# Side-chain replacements in a minibinder against a Piroplasmida S26 peptidase domain

The target is the Peptidase S26 domain-containing protein from Piroplasmida.

Target sequence: MSGGRHSRAKELAWSLLYTLCTVHVVTNYVVDVTMTQGPSMTPTIDERYAVALYVRPHLLRALRSRSPTLYREGDVVIGISPTNASRRICKRVRATEFERHGGRIVPRGHVWLEGDNKANSLDSRYYGAVSSHILLGRVFLILSPNQGVRFV

Starting binder sequence: MPPGELILFPAHIEVRVKPELKKKFVDIAKEFFKSRGTRYHIIPLENNVYIFADSLEDAEELAKILKKEFGDDAEVEF

The two are predicted to dock like this:
């Protein structure tokens, strides 16, 4: 009895550890998921709760190994809010480094972000171009109750 | 205001407020910061108002005033 229970308990503990480590690696290097809320990306993303799936920068770089920039104009991205580090943003890349946008040139290593719903988006029009290092990844799939499955 | 200046404010408040109450909300916030002498910037969007201030203490006090004044008509996030 005791030997069988100890061996099974150790096997379950190792299985849990491997599962947690695998999830950690996948979400840091491959893909992750976040909830989105707010009007800034309507109609592309419903303003009520939606789920966004995004490619992490490590995988994105591998997929775009021949591109001079990791992010491209038209990408929908998840990032850390430049005005509130406890919050995340979801916006569209409108310009990347050295491109002119709105009479300004985007600095090296930066992107210009705007929401699709311009009337309700706090974005680079207000806080300027942001370092690409605050970006968590590129959204490829949106799941919402009202819009169903959307590829972006 | 220069775009980079927004990042320098230590205090920020996001408020979801009905469009018809937005002007009153903004006026109260402006009056509060002016009376305290706090540097501030307010960005009113269609359904949200973003408030930035140099003082965390003043921003916290304003958030309390706005929650008391508007109740359920405004969602104030600090």
């Amino acid at each position: 009895m005791s030997g069988g229970r100890h061996s099974r308990a150790k096997e379950l503990a190792w299985s849990l550890l491997y599962t947690l480590c695998t999830v950690h690696v996948v979400t840091n290097y491959v893909v992750d998921v976040t909830m989105t809320q707010g009007p800034s990306m309507t109609p592309t993303i419903d303003e009520r709760y939606a789920v966004a799936l995004y490619v992490r920068p490590h995988l994105l770089r591998a997929l775009r190994s021949r591109s001079p920039t990791l992010y491209r104009e038209g990408d929908v991205v998840i990032g850390i809010s430049p005005t509130n580090a406890s919050r995340r943003i979801c916006k569209r890349v409108r310009a990347t480094e050295f491109e002119r946008h709105g009479g300004r040139i985007v600095p090296r290593g930066h992107v210009w972000l705007e929401g699709d719903n311009k009337a309700n988006s706090l974005d680079s029009r207000y806080y300027g171009a942001v370092s690409s290092h605050i970006l968590l990844g590129r959204v490829f799939l949106i799941l919402s109750p009202n819009q169903g499955v959307r590829f972006v | 205001m220069p775009p980079g200046e927004l990042i320098l404010f230590p205090a920020h408040i996001e408020v979801r407020v009905k469009p018809e109450l937005k002007k009153k909300f903004v006026d109260i916030a402006k009056e509060f910061f002016k009376s305290r002498g706090t540097r501030y910037h307010i960005i009113p969007l269609e359904n949200n108002v973003y408030i930035f201030a140099d003082s965390l203490e003043d921003a916290e006090e304003l958030a309390k005033i706005l929650k008391k004044e508007f109740g359920d008509d405004a969602e104030v996030e600090f």

All structures and changes in binding described here come from computation, not measurement.

## Trial 1: p.Leu45Val/p.Glu46Leu

With the loop replacements p.Leu45Val/p.Glu46Leu, predicted affinity falls far below that of the starting design, our first reference. Binder Leu45 originally rests against target Asn120, Ser121, Leu122 and Tyr126, while binder Glu46 hydrogen-bonds to target Ala119 and Asn120. The variant cannot be placed reliably, and neither replacement can be blamed individually.

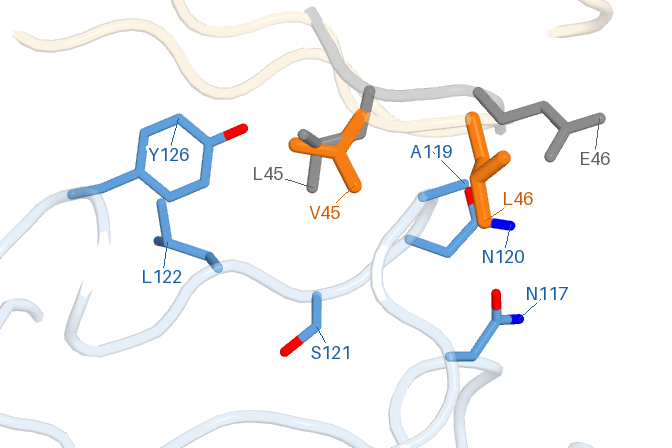
Replacements p.Leu45Val/p.Glu46Leu overlaid on the reference pose, with old side chains gray, new ones orange, and target residues including Asn120 and Tyr126 blue. Only one of the repeated predictions is pictured each time, with dashes for its possible hydrogen bonds; a bond that most other predictions lack is treated as absent in the text.

## Trial 2: p.Ile7Leu/p.Asn47Ser

The modelled interface improves with p.Ile7Leu/p.Asn47Ser, and this variant becomes the reference. In the binder's first helix, Ile7 touches target Pro82, whereas Leu7 also reaches target Thr83 and Tyr127. In the binder loop, Ser47 preserves the hydrogen bonding to target Asn120. Leucine's branch, farther from the backbone, may fit better, though either replacement could contribute.

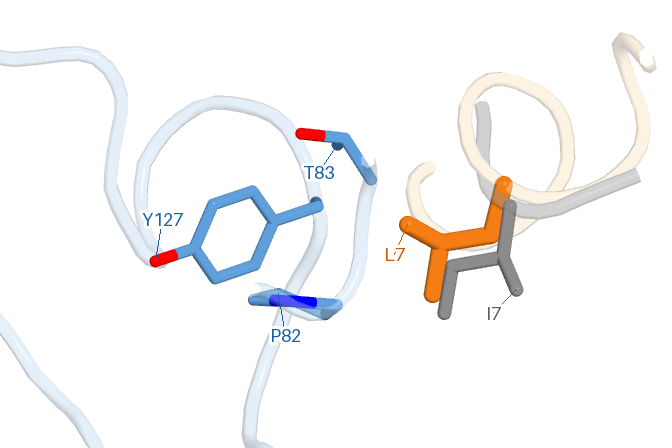
Replacement p.Ile7Leu beside target Pro82, Thr83 and Tyr127.

## Trial 3: p.Arg39Lys

Replacement p.Arg39Lys leaves predicted affinity essentially unchanged and is not kept. Both side chains are positively charged, and neither makes lasting contact with the target from this binder loop.

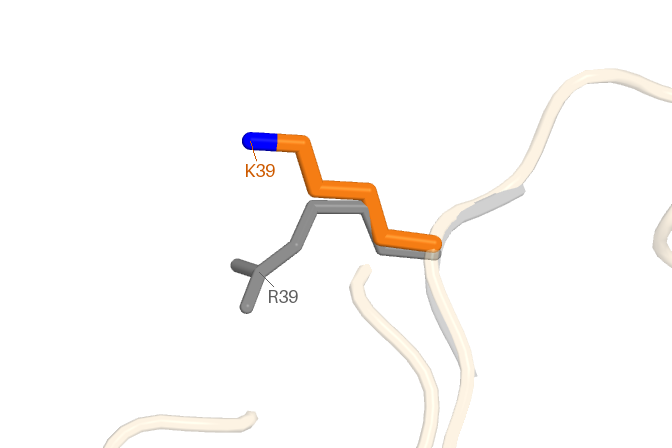
Replacement p.Arg39Lys, with no target residue near enough to draw.

## Trial 4: p.Leu6Phe/p.Ser47Asn

The p.Leu6Phe/p.Ser47Asn variant is predicted to bind about as well as the reference, which stays. In the binder's first helix, Phe6 meets target Tyr126 and Tyr127 as leucine does, while binder Asn47 keeps only the backbone hydrogen bond to target Asn120.

Other shifts may cancel out. Binder Ile43 gains contact with target Leu122, but binder Leu7 loses target Tyr127, and binder Arg16 approaches the similarly charged target Arg87.

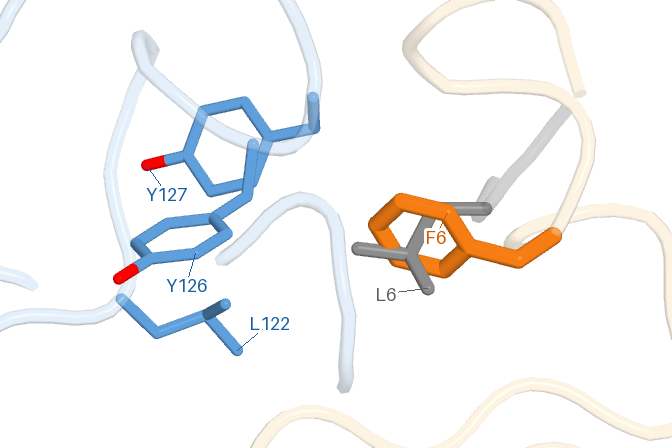
Replacement p.Leu6Phe beside target Leu122, Tyr126 and Tyr127.

## Trial 5: p.Glu46Lys/p.Glu77Asp

Predicted affinity holds steady with p.Glu46Lys/p.Glu77Asp, so the reference stands. Despite its reversed charge, binder Lys46 keeps the backbone-to-backbone bond with target Ala119, although hydrogen bonding to target Asn120 gives way to packing. On the binder's fourth strand, the shorter Asp77 preserves the salt bridge to target Arg87.

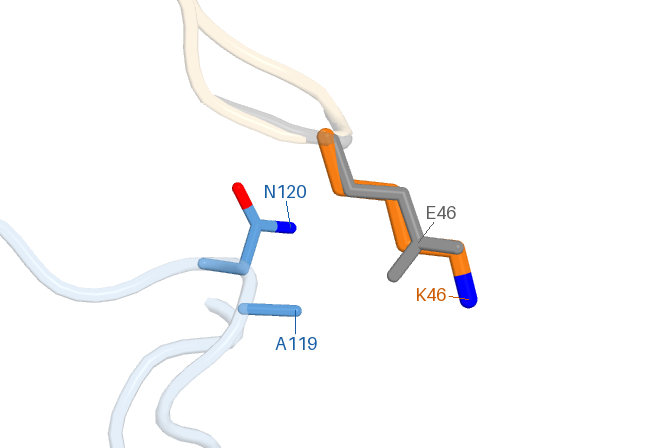
Replacement p.Glu46Lys beside target Ala119 and Asn120.

## Trial 6: p.Leu45Lys/p.Phe52Tyr

With p.Leu45Lys/p.Phe52Tyr, the modelled interface deteriorates severely, leaving no dependable pose. Lysine brings charge where binder Leu45 lies against target Leu122 and Tyr126. Tyrosine adds a hydroxyl to the binder's third-strand Phe52, which touches target Thr83. Either could disturb nonpolar packing.

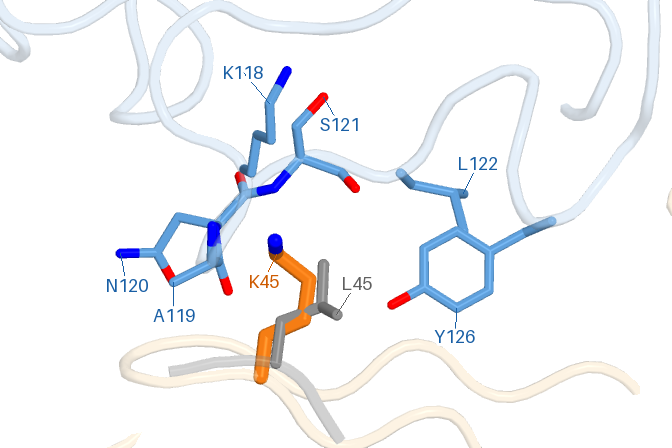
Replacement p.Leu45Lys overlaid on the reference pose near target Asn120, Ser121, Leu122 and Tyr126.

## Trial 7: p.Leu45Ser

On its own, p.Leu45Ser makes predicted affinity fall sharply. No trustworthy binding arrangement emerges. Small, polar serine probably cannot cover the target surface around Leu122 and Tyr126 as leucine does. A need for both reach and nonpolar character would also fit the valine and lysine results.

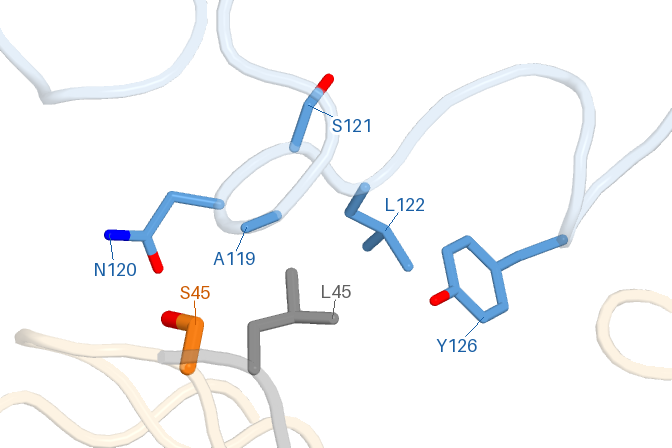
Replacement p.Leu45Ser near target Asn120, Ser121, Leu122 and Tyr126.

## Trial 8: p.Glu46His/p.Tyr50Met

The p.Glu46His/p.Tyr50Met variant is predicted to bind worse. Binder His46 retains the backbone bonds with target Ala119 and Asn120 but loses glutamate's additional hydrogen bond to the latter. On the binder's third strand, Met50 touches target Leu122 as tyrosine does. Binder His12 trades packing against target Thr83 for a hydrogen bond to target Asn84. No single cause is isolated.

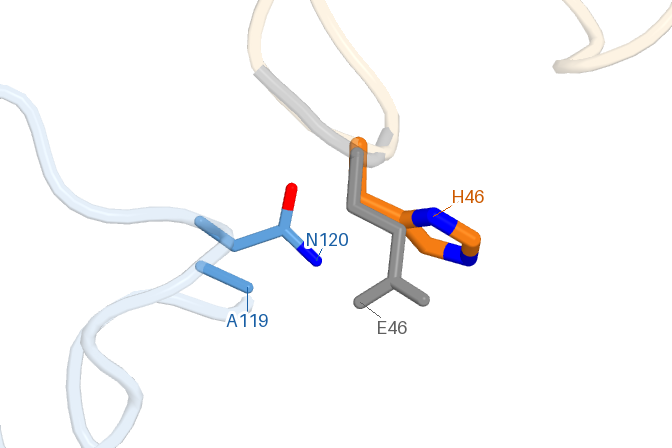
Replacement p.Glu46His beside target Ala119 and Asn120.

## Trial 9: p.Leu6Gln/p.Glu77Leu

Predicted affinity falls with p.Leu6Gln/p.Glu77Leu. The binder's polar Gln6 gives up leucine's contact with the rings of target Tyr126 and Tyr127. Its uncharged Leu77 only grazes target Arg87, losing the salt bridge. Binder Pro3, Leu7 and His12 also shed contacts, so the cost may be spread across the interface.

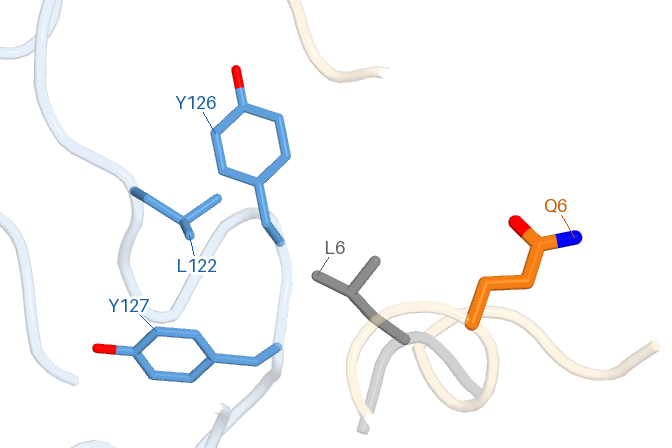
Replacement p.Leu6Gln beside target Leu122, Tyr126 and Tyr127.

## Trial 10: p.Phe52Leu

Under p.Phe52Leu, the modelled interface deteriorates greatly. The reference sets the ring of binder Phe52 against target Thr83, while the variant has no convincing placement. Since leucine is also hydrophobic, the ring's size or flat shape probably matters.

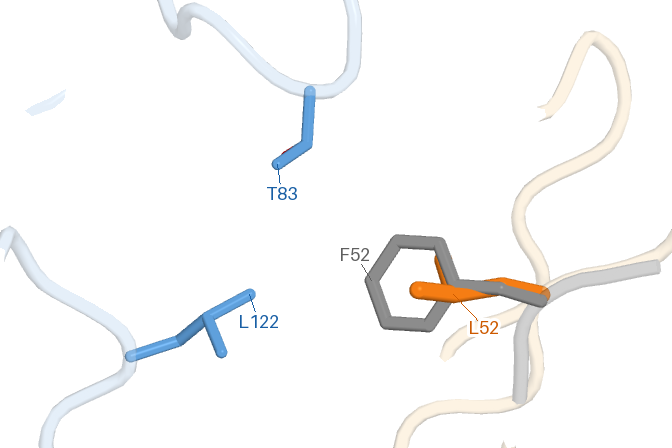
Replacement p.Phe52Leu beside target Thr83 and Leu122.

## Trial 11: p.Glu46Asp/p.Phe52Trp

A binder carrying p.Glu46Asp/p.Phe52Trp is predicted to bind worse. Its shorter Asp46 loses the backbone bond to target Ala119, and its bulkier Trp52 contacts target Leu122 instead of Thr83. Binder His12 also loses its hold on target Thr83, perhaps because the larger ring shifts the fit.

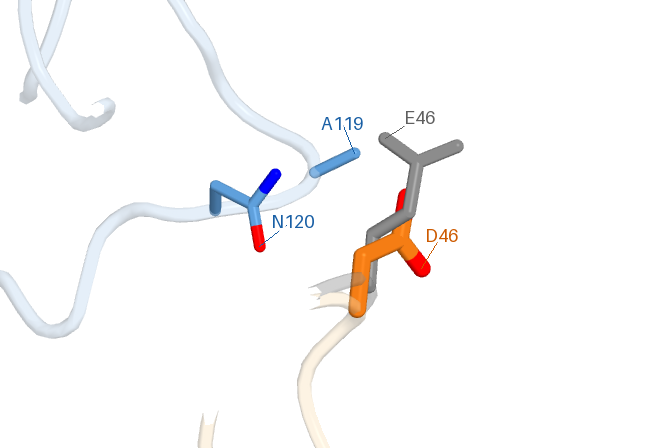
Replacement p.Glu46Asp beside target Ala119 and Asn120.

## Trial 12: p.Leu7Phe/p.Phe52Trp

With p.Leu7Phe/p.Phe52Trp, predicted affinity falls. Binder Phe7 keeps target Pro82 and Thr83 but loses Tyr127, while binder Trp52 spans target Thr83 and Leu122. Binder Leu6 and His12 no longer nestle against target Tyr126 and Thr83, respectively. The added bulk may displace neighbouring side chains.

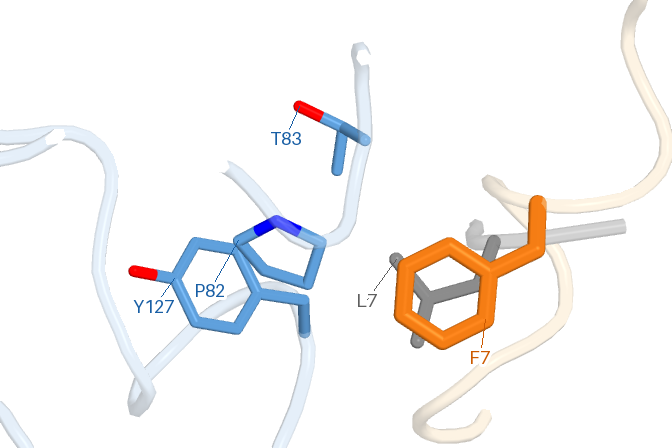
Replacement p.Leu7Phe beside target Pro82, Thr83 and Tyr127.

## Trial 13: p.Ile43Pro/p.Tyr50Asn

Predicted affinity is about level after p.Ile43Pro/p.Tyr50Asn, and neither replacement is retained. On the binder's second strand, Pro43 adds target Leu122 to isoleucine's contact with target Tyr126, while binder Asn50 scarcely reaches that leucine. Among other shifts, binder Gly4 gains a backbone bond to target Tyr126, and binder Leu45 loses target Asn120. Gains and losses plausibly balance.

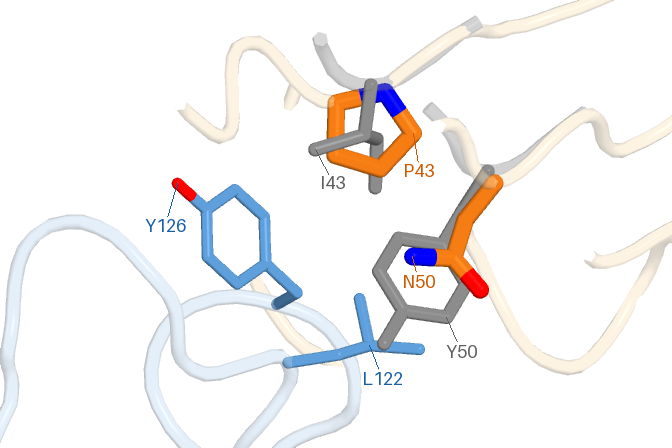
Replacements p.Ile43Pro/p.Tyr50Asn beside target Leu122 and Tyr126.

## Trial 14: p.Pro3Ala/p.Leu7Tyr

The modelled interface deteriorates with p.Pro3Ala/p.Leu7Tyr, both in the binder's first helix. Ala3 touches target Tyr127 in place of proline's partner, target Arg104. Binder Tyr7 hydrogen-bonds to the backbone of target Tyr127 but loses target Thr83. The new bond apparently does not repay the lost packing.

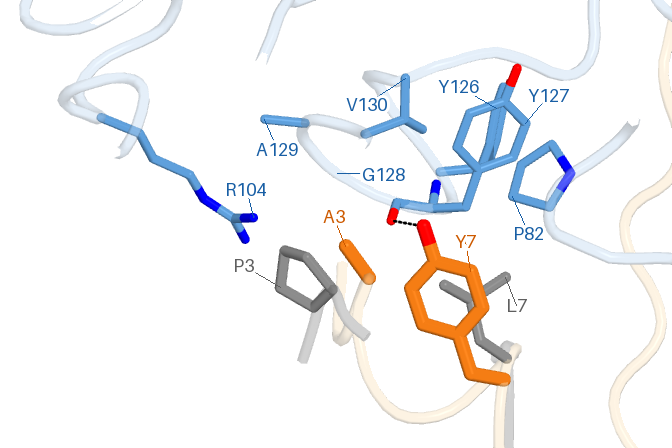
Replacements p.Pro3Ala/p.Leu7Tyr near target Pro82, Arg104 and Tyr127.

## Trial 15: p.Tyr50Gln

With p.Tyr50Gln, predicted affinity rises sharply, making this variant the reference. Binder Gln50 still lies against target Leu122, which binder Phe52 now reaches too. Binder His12 exchanges its bond to the backbone of target Thr83 for another hydrogen bond to that residue. Slimmer glutamine may let the surfaces settle together, but these modest shifts do not fully explain so large a gain.

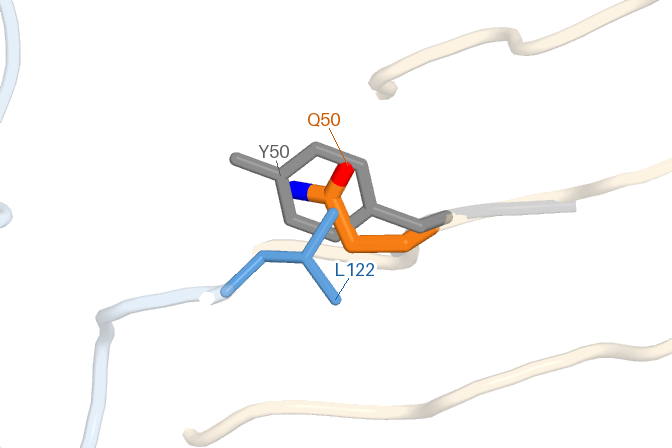
Replacement p.Tyr50Gln beside target Leu122.

## Trial 16: p.Phe25Val/p.Glu77Asp

The p.Phe25Val/p.Glu77Asp variant is predicted to bind better, and both replacements enter the reference. Position 25, in the binder's second helix, has no persistent target contact before or after. Binder Asp77 leans against target Arg87 without glutamate's salt bridge. These contacts do not account for the improvement.

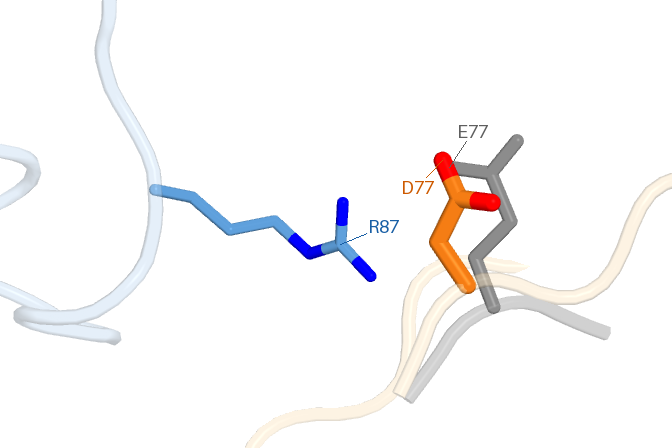
Replacement p.Glu77Asp beside target Arg87.

## Trial 17: p.His12Val/p.Asp77Lys

Predicted affinity falls with p.His12Val/p.Asp77Lys. On the binder's first strand, Val12 loses histidine's hydrogen bond and packing with target Thr83, touching target Asn84 instead. Binder Lys77 merely brushes target Gln37 and Arg87. Both the missing bond and repulsion from the arginine are plausible causes.

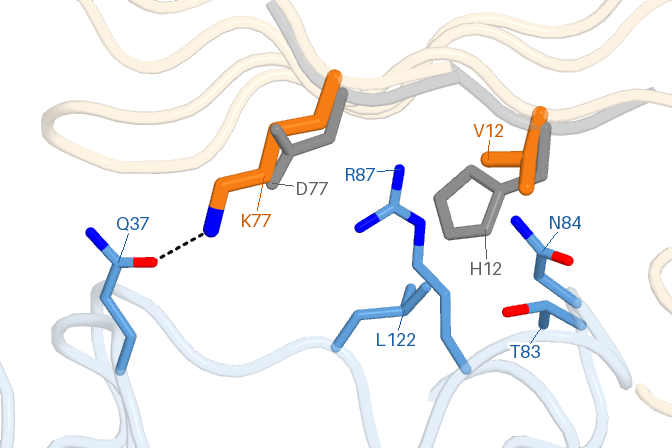
Replacements p.His12Val/p.Asp77Lys near target Gln37, Thr83, Asn84 and Arg87.

## Trial 18: p.Phe52Tyr

With p.Phe52Tyr alone, the design is predicted to bind far worse. Binder Phe52 contacts target Thr83 and Leu122 in the reference, but the variant's position is uncertain. Because variants with the larger tryptophan retain a pose, the cost of burying a hydroxyl seems a likelier explanation than size alone.

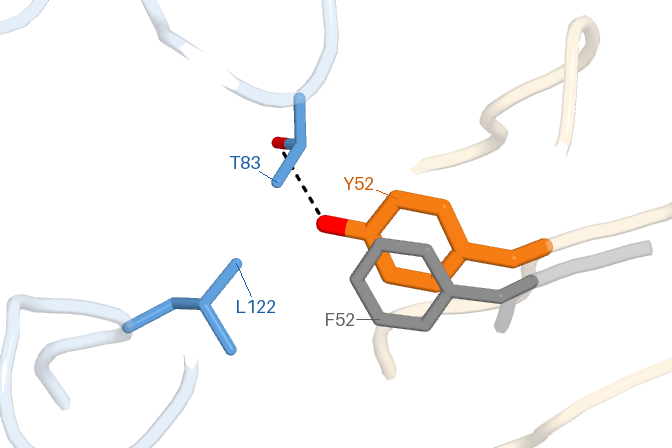
Replacement p.Phe52Tyr beside target Thr83 and Leu122.

## What the predictions favor

The best design is the reference from trial 16, carrying p.Ile7Leu/p.Phe25Val/p.Asn47Ser/p.Tyr50Gln/p.Glu77Asp. It has a confidently modelled interface and is predicted to bind far better than the start.

Final binder sequence: MPPGELLLFPAHIEVRVKPELKKKVVDIAKEFFKSRGTRYHIIPLESNVQIFADSLEDAEELAKILKKEFGDDAEVDF

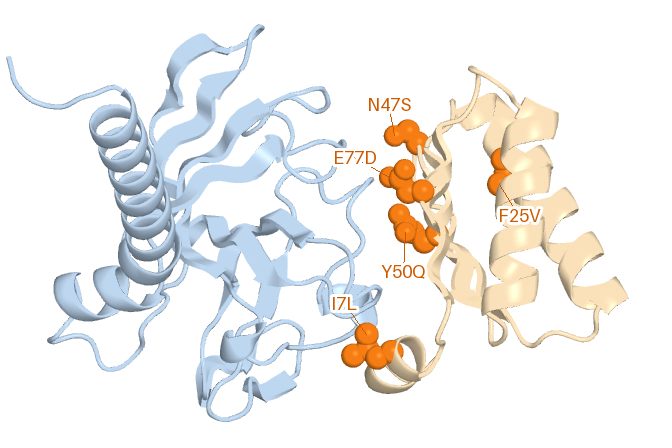
The final complex, with the target pale blue, the binder pale orange and side chains differing from the start as orange spheres.

The predictions favor nonpolar anchors of particular shapes: binder Leu45 against target Asn120, Ser121 and Tyr126, and binder Phe52 against target Thr83 and Leu122. Nearby, glutamine at binder position 50 gives the clearest individual gain. Binder positions 6 and 7 suit leucines, which together cover target Pro82, Thr83, Tyr126 and Tyr127, with binder Pro3 and Ile43 extending the packing.

Around these, the models favor binder His12 hydrogen-bonding to target Thr83, backbone bonds from binder positions 46 and 47 to the target's Ala119–Asn120 loop, and an acidic binder residue 77 near target Arg87.

Above all, the predictions argue against a small or polar residue at binder position 45, and against leucine or tyrosine at 52. More tentatively, since the evidence comes from paired replacements, they disfavor glutamine at 6, aromatic rings at 7, valine at 12, tryptophan at 52 and loss of the acid at 77.